Side-chain choices in a nanobody against prefoldin subunit 4

The target is prefoldin subunit 4: MAATMKKTVAVEDVNVTFEDQKKINTFARNTNRMTEFKDEIEAKKKSLQNLQDASDDLMMAEDDTLLVPYQIGDVFISHTQEETQEMLEAAKEQLQQEIKDLEGKVSAIQQVLGDLKVQLYAKFGNNINLGADES

The starting nanobody, numbered sequentially rather than by an antibody scheme, is: QVQLQESGGGLVQAGGSLRLSCAASAASLSDYNVGWYRQAPGKERAAAAAALPGGITLAADSVKGRFTISRDNAKNTVYLQMNSLKPEDTAVYYCAAGLYDEGRFDYWGQGTQVTVSS

Co-folded model of the target and the binder:
């Protein structure tokens, strides 16, 4: 005699397990991290523009024999306009690489959020709203 | 410890809308799960909606698509927007908060009455 007991639920409750809470917390943490990385990217893009402006200003100077002071420890070493342009280009390249690395981290986080979104919607359907914007 | 105060309840005709507020004091809600529970006459108190950290919300089948919960951490307030109200939504609505321990809400408001007339 195998009787299946039908349980009557008068109100459907949303049940969040410990594992579900961990996924939700991971989603929230990664959303915050992505915002932080995007803010850092924007700040670095502004710095890159400032370096480009400085490089442009140096190229437009009419006196390319003018020495540009550069400090090493307690000693100033003067550089030609050409040497200063090479230093600016190196700084711009480093900054561009840092931006590219951060953009890679944002992309990786977007994949994690996409995977978690699929899992959470598969379990909770339209009972859950994740609210996060995907940029 | 968190202190919660609901507001925004009242009488509304079926099909109408109300917005409930749950203002918190003494502590920030930003790390709390906040739930809206309701208790109709003669019924047990039951969860209708919850706001979790990170902008995540949950809604019971009976209210999904009609009720929207939202959180404003800058104002330390959680809202429940109730649309397309039905007479069966008549209840005392409670705001509750708890850290992320499953199934435990340690802090409760006093409740606000919502009455939906036909």
């Amino acid at each position: 005699m195998a009787a299946t007991m039908k349980k009557t639920v008068a109100v459907e409750d949303v049940n969040v397990t410990f594992e579900d809470q961990k996924k939700i917390n991971t989603f929230a943490r990664n959303t915050n991290r992505m915002t932080e990385f995007k803010d850092e990217i924007e700040a670095k893009k502004k710095s890159l523009q400032n370096l480009q402006d400085a490089s442009d200003d140096l190229m437009m100077a009419e006196d390319d024999t003018l020495l540009v002071p550069y400090q090493i420890g307690d000693v100033f070493i003067s550089h030609t306009q050409e040497e200063t342009q090479e230093m600016l280009e190196a700084a711009k390249e480093q900054l561009q690489q840092e931006i590219k690395d951060l953009e890679g981290k944002v992309s990786a986080i977007q994949q994690v959020l996409g995977d978690l979104k699929v899992q959470l919607y598969a379990k909770f359907g339209n009972n859950i709203n994740l609210g996060a914007d995907e940029s | 410890q968190v202190q919660l105060q609901e507001s925004g309840g009242g009488l509304v005709q079926a099909g109408g809308s109300l917005r409930l507020s749950c203002a918190a004091s003494a502590a920030s809600l930003s790390d709390y799960n906040v739930g809206w529970y309701r208790q109709a006459p003669g019924k047990e108190r039951a969860a209708a909606a919850a706001a979790l950290p990170g902008g995540i919300t949950l809604a019971a089948d009976s209210v999904k698509g009609r009720f929207t919960i939202s959180r404003d951490n800058a104002k330390n307030t959680v809202y429940l927007q109730m649309n397309s109200l039905k007479p069966e939504d008549t209840a005392v609505y409670y705001c509750a908060a708890g850290l992320y321990d499953e199934g435990r809400f340690d802090y409760w408001g006093q409740g606000t009455q919502v009455t939906v007339s036909s």

All structures and outcomes here are computational predictions, and none has been confirmed by experiment.

1. The first candidate puts isoleucine in place of Thr57 and threonine in place of Leu58, both in the binder's CDR2 loop. Thr57 shares a backbone hydrogen bond with target Asn129, and Leu58 rests against target Val14 and Ile128. The candidate scores below the starting design, which remains the parent, the design on which substitutions are made. No reliable pose emerges, though a small polar threonine plausibly covers those hydrophobic residues less well than leucine.

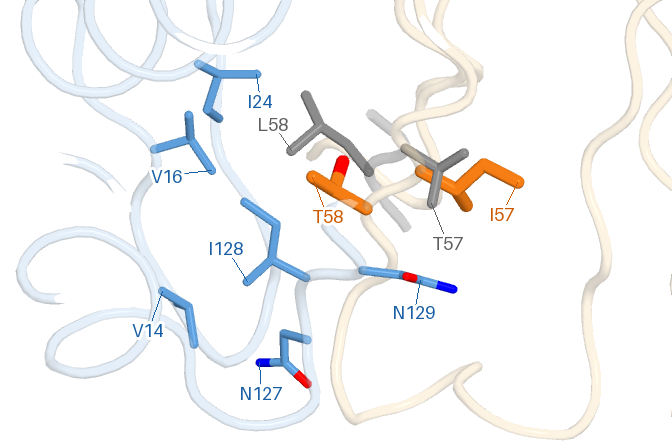
Isoleucine in place of Thr57 and threonine in place of Leu58 near target Val14, Ile128 and Asn129, with old side chains gray, new ones orange and target residues blue. These views use one predicted model apiece and draw its polar contacts as dashes; only those that persist from model to model count as bonds in the text.

2. Next come glutamate in place of Gly54, isoleucine in place of Leu58 and, in CDR3, tyrosine in place of Arg104. Gly54 grazes target Ala28, Leu58 meets target Val14 and Ile128, and Arg104 has no consistent partner. Predicted affinity is essentially unchanged, so the parent stays. Glu54 reaches target Ala28 and Asn32, and Tyr104 lies against target Lys6 and Lys7, while Ile58 keeps only target Ile128. Gains and losses may cancel.

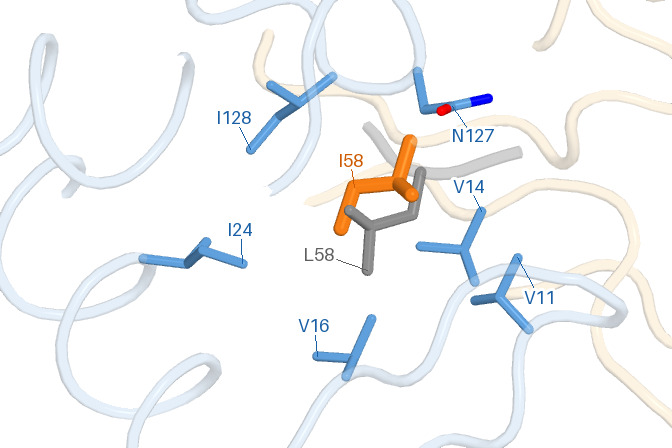
Isoleucine in place of Leu58, with target Val11, Val14 and Ile128.

3. This candidate has aspartate in place of Gly54, valine in place of Thr57 and phenylalanine in place of Leu58. The original residues respectively skim target Ala28, bond to the backbone of target Asn129 and cover target Val14 and Ile128. The modelled interaction gets weaker, and the substitutions are dropped. The pose is uncertain, so crowding by the phenyl ring is only one possible explanation.

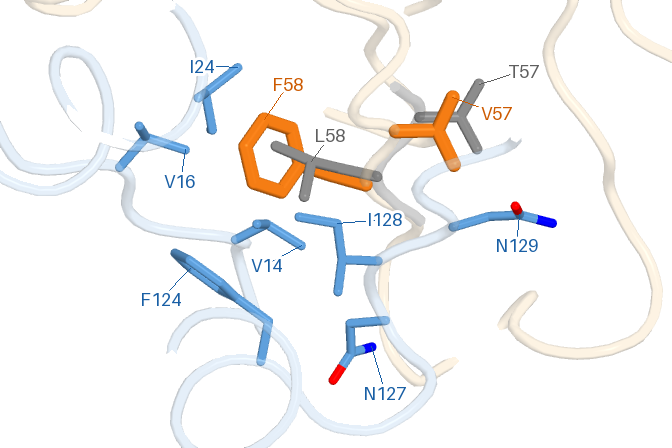
Valine in place of Thr57 and phenylalanine in place of Leu58, overlaid on the parent's pose near target Val14, Ile128 and Asn129.

4. A single CDR2 substitution puts glutamine in place of Pro53, which only brushes Ala28 on the target helix. Predicted affinity increases sharply, and this candidate becomes the parent. Gln53 now sits against target Ala28. Elsewhere, binder Tyr37 and Gly103 hydrogen-bond to the backbone of target Thr8 and Val9, respectively, and binder Ala47 meets target Val11, although binder Tyr100 eases off target Gln21. Exchanging rigid proline for a longer, flexible residue may let the whole nanobody settle more favorably.

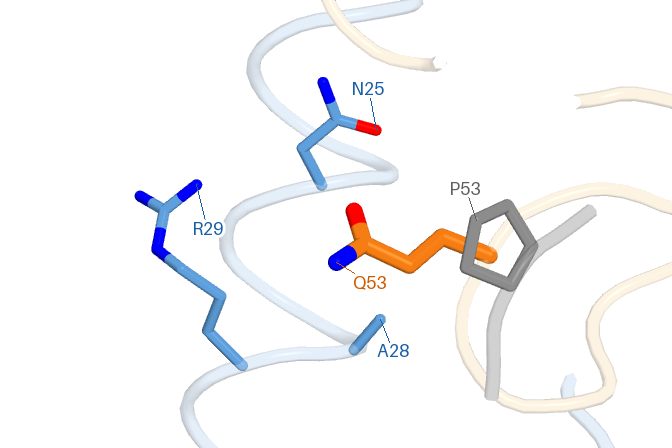
Glutamine in place of Pro53 near target Asn25, Ala28 and Arg29, with the earlier binder overlaid on the new pose.

5. Three substitutions arrive together: proline in place of Leu52, leucine in place of Gly55 and serine in place of Tyr100. Leu52 presses on target Ile24, while Gly55 lightly touches target residues 129 to 131 and Tyr100 skims target Gln21 and Asn25. The candidate scores far below the parent and is set aside. It cannot be placed reliably on the target. Proline may remove a hydrophobic contact and distort CDR2, but the other substitutions could also be responsible.

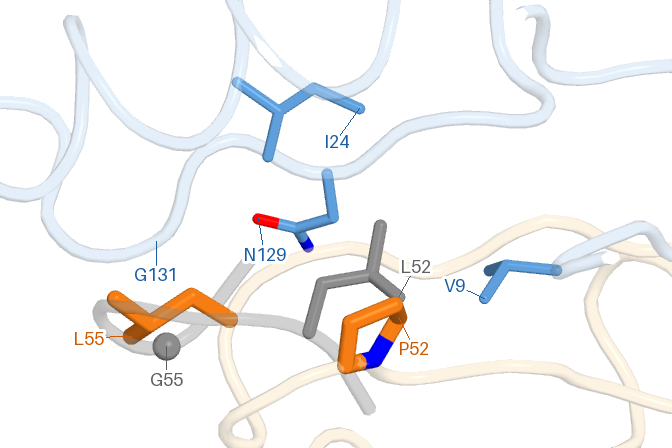
Proline in place of Leu52 and leucine in place of Gly55, overlaid on the parent's pose near target Ile24, Asn129 and Gly131.

6. In CDR3, proline goes in place of Gly103, whose backbone hydrogen-bonds to that of target Val9. The modelled interaction stays about as strong, and the parent is retained. Pro103 gives up that bond but leans on target Phe18. Binder Tyr100 and Glu102 gain hydrogen bonds to target Gln21, while binder Asn33 loses contact with target Val9. This looks like an even trade between the target's N-terminal segment and its helix.

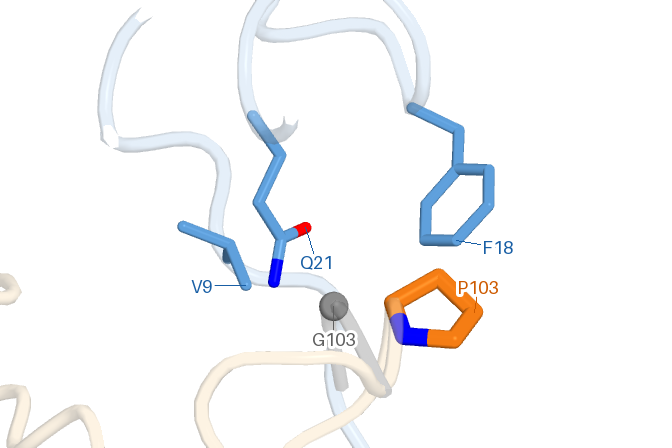
Proline in place of Gly103, with target Val9, Phe18 and Gln21.

7. Here the binder takes glutamate in place of Gln53 and tryptophan in place of Phe105. Gln53 contacts target Ala28, and Phe105 lies over target Thr8 and Val9. Predicted affinity decreases steeply, so neither is kept. Glu53 still meets target Ala28, but Trp105 merely grazes target Gln21, and binder Asn33, Tyr37 and Gly103 lose contacts with target Thr8 and Val9. The larger ring may not fit beside this segment, although a cost from the new charge cannot be excluded.

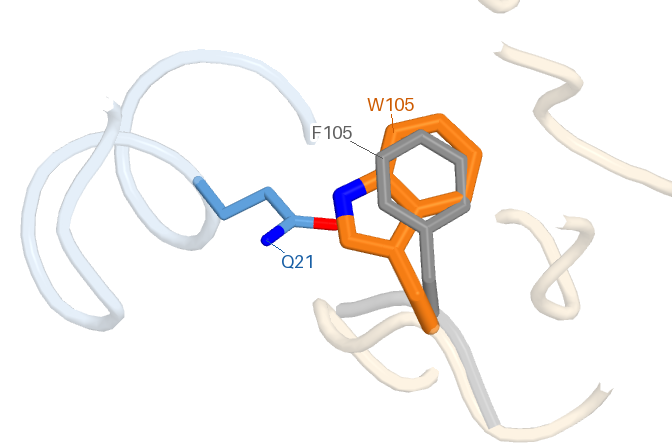
Tryptophan in place of Phe105 near target Gln21, with the earlier binder overlaid on the new pose.

8. The next candidate carries threonine in place of Arg104 and tyrosine in place of Phe105. Arg104 has only glancing contact with target residues 7 to 9, while Phe105 covers target Thr8 and Val9. It scores above the parent and replaces it. Thr104 rests against target Lys6, and Tyr105 keeps target Val9 while pairing backbones with target Lys7, though binder Ala47 loses target Val11 and Glu12. The new backbone bond may help, as may removing a positive charge near two lysines.

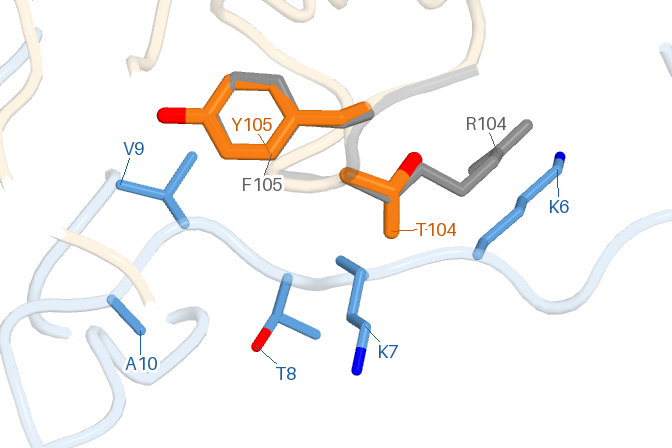
Threonine in place of Arg104 and tyrosine in place of Phe105, along target Lys6 to Ala10.

9. Back in CDR2, serine goes in place of Thr57 and valine in place of Leu58. Thr57 pairs with the backbone of target Asn129, and Leu58 now touches target Val11 and Ile128. This candidate is expected to be a much weaker binder and is discarded. Ser57 preserves the backbone bond, but Val58 reaches only target Ile128, the pose shifts, and binder Tyr37 leaves target Lys7. Valine may be too short to bridge the two target segments.

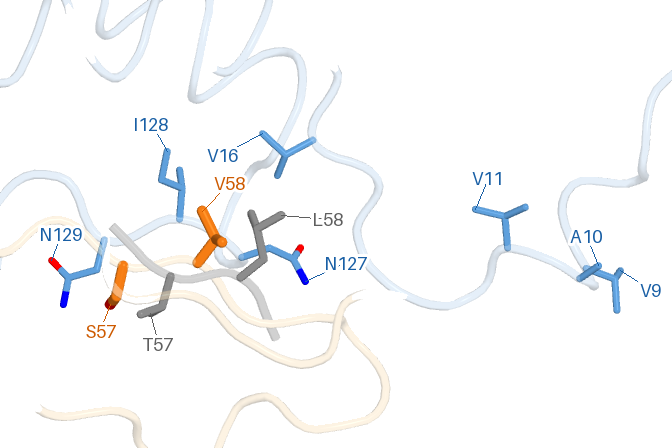
Serine in place of Thr57 and valine in place of Leu58, with target Val11, Ile128 and Asn129.

10. Consider asparagine in place of Ile56 with methionine in place of Gly103. Ile56 nestles among target Ile24, Phe27, Ala28, Ile128 and Leu130, and Gly103 bonds to the backbone of target Val9. The modelled interaction gets far weaker, leaving the parent unchanged. There is no dependable pose to inspect. Burying a polar amide in a hydrophobic cluster is usually costly, which makes Asn56 a likely contributor, but methionine's share is unknown.

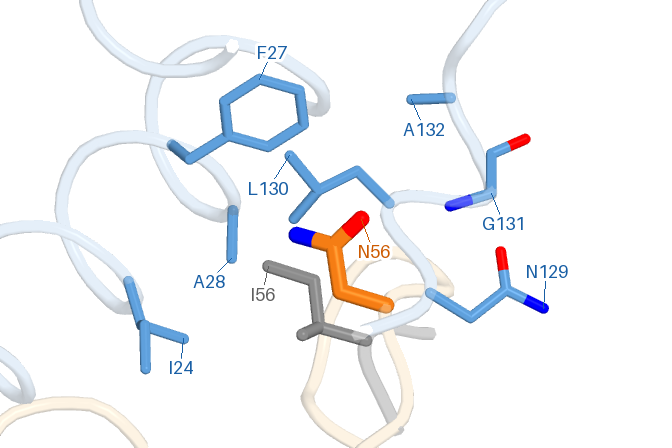
Asparagine in place of Ile56, with target Ile24, Phe27, Ala28 and Leu130.

11. This candidate combines serine in place of Gly55, phenylalanine in place of Tyr100 and serine in place of Asp101. Gly55 brushes target Asn129 and Gly131, while Asp101 and the backbone of Tyr100 hydrogen-bond to target Asn25. Predicted affinity increases, and all three carry forward. Ser55 remains peripheral, Phe100 keeps the backbone bond, and Ser101 only skims target Phe18 and Asn25. These local contacts do not explain the gain, which may be indirect, since binder Ala47 regains target Val11 and Glu12.

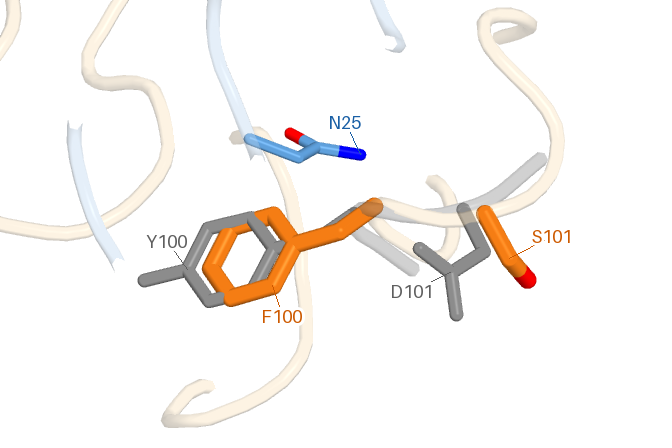
Phenylalanine in place of Tyr100 and serine in place of Asp101, beside target Asn25.

12. Glutamine in place of Asn33, in CDR1, accompanies proline in place of Gly103. Asn33 touches target Val9 and hydrogen-bonds to target Gln21, while Gly103 pairs with the backbone of target Val9. The modelled interaction gets stronger, making this the parent. Gln33 keeps only the bond to target Gln21, and contacts around target Glu12 rearrange. Pro103 fits against target Val16, Thr17 and Phe18 and, unlike in candidate 6, retains the backbone bond, presumably through its carbonyl. Proline's value thus seems to depend on its neighbors, though Gln33 may contribute in its own right.

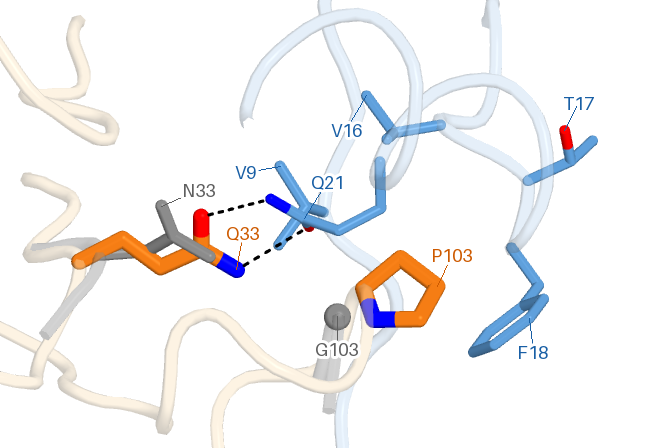
Glutamine in place of Asn33 and proline in place of Gly103, with target Val9, Val16, Phe18 and Gln21.

13. CDR3 now receives glutamine in place of Thr104 and glutamate in place of Asp106. Thr104 lies against target Lys6, and Asp106 grazes target residues 4 to 6. The candidate scores about level with the parent and is not adopted. Gln104 makes only light contacts, while Glu106 takes over the packing against target Lys6, so one position apparently compensates for the other.

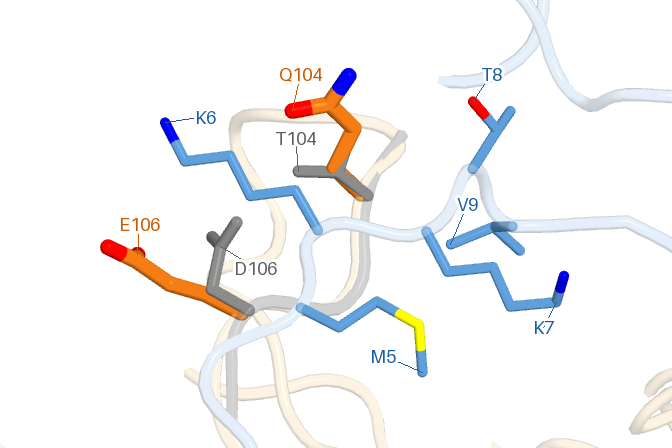
Glutamine in place of Thr104 and glutamate in place of Asp106, along target Met5 to Val9.

14. Histidine in place of Thr57 is paired with valine in place of Asp106. Thr57 makes its backbone bond with target Asn129, and Asp106 sits loosely by target residues 4 to 6. Predicted affinity decreases greatly, and the parent stands. His57 keeps the bond, Val106 has no lasting partner, and binder Gln33 and Ala60 even gain contacts with target Val9 and Glu12, respectively. The contacts leave so large a drop unexplained.

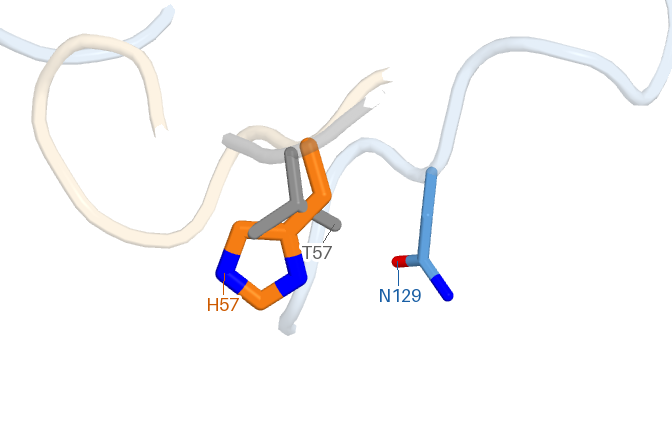
Histidine in place of Thr57, beside target Asn129.

15. This candidate has asparagine in place of both Gln53 and Ile56, and tyrosine in place of Glu102. Gln53 meets target Asn25 and Ala28, Ile56 fills the hydrophobic cluster, and Glu102 brushes target Lys6 and Gln21. It is expected to be a far weaker binder and is not kept. Asn53 hydrogen-bonds to target Asn25 and Asn56 to the backbone of target Gly131, but within the cluster Asn56 touches only target Leu130. Tyr102 finds no steady partner, and binder Trp108 loses target Met5. The new hydrogen bonds probably cannot repay the lost hydrophobic packing.

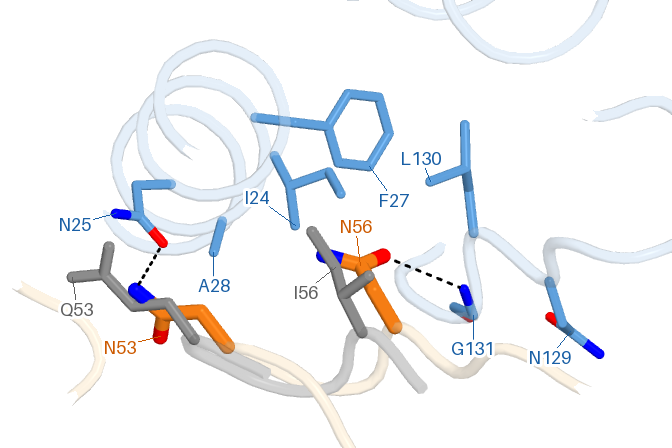
Asparagine in place of both Gln53 and Ile56, with target Ile24, Asn25, Ala28, Leu130 and Gly131.

16. Leucine in place of Ile56 comes with valine in place of Thr57 and tryptophan in place of Thr104. The parent's residues contact the hydrophobic cluster, target Asn129 and target Lys6, respectively. The candidate scores far below the parent, which is retained. No trustworthy pose is available to show why. Leucine's different branching, the loss of the Thr57 hydroxyl and tryptophan's bulk are all possible causes.

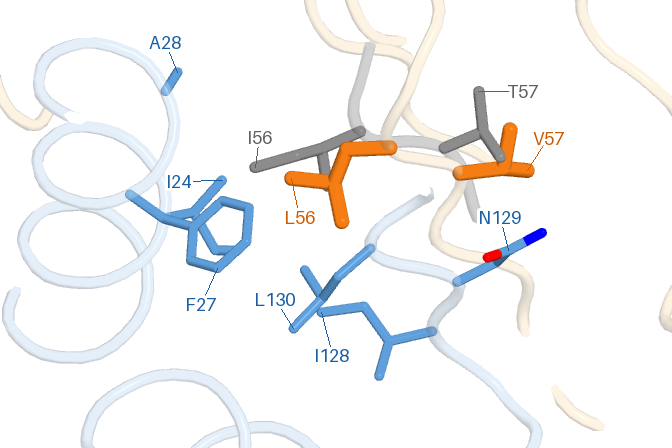
Leucine in place of Ile56 and valine in place of Thr57, with target Ile24, Phe27, Ile128 and Asn129.

The best design overall is candidate 12, which scores far above the start and carries Gln33, Gln53, Ser55, Phe100, Ser101, Pro103, Thr104 and Tyr105: QVQLQESGGGLVQAGGSLRLSCAASAASLSDYQVGWYRQAPGKERAAAAAALQGSITLAADSVKGRFTISRDNAKNTVYLQMNSLKPEDTAVYYCAAGLFSEPTYDYWGQGTQVTVSS

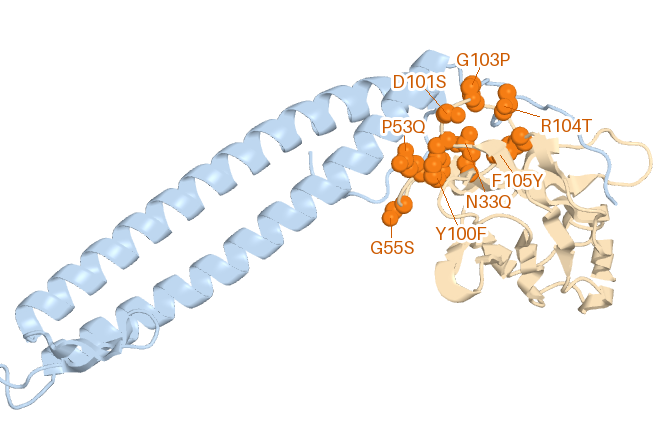
The final complex, with the target pale blue, the binder pale orange and side chains that differ from the start shown as orange spheres.

The predictions favor a binder whose CDR2 presents aliphatic side chains: Leu52 on target Ile24, Ile56 among target Ile24, Phe27, Ala28, Ile128 and Leu130, and Leu58 between target Val11 and Ile128. Alongside them, binder Thr57 and Ala59 pair backbones with target Asn129 and Asn127. The clearest single preference is for glutamine over proline at binder position 53, facing target Asn25 and Ala28.

They also favor a hold on the target's N-terminal segment. Binder Pro103, compact and uncharged Thr104, aromatic Tyr105 and framework Tyr37 and Trp108 line target residues 5 to 9, with the proline also covering target Val16 to Phe18. On the helix, the amide of binder Gln33 bonds to target Gln21, and the backbone of binder Phe100 to target Gln21 and Asn25.

The cautions come from combined substitutions, so individual blame is uncertain. In the binder, the predictions argue against proline at 52, a polar residue at 56, a shorter or aromatic residue at 58, and tryptophan at 104 or 105. They favor leaving Ile56 and Thr57 alone, since every candidate that alters either, even conservatively, scores below its parent.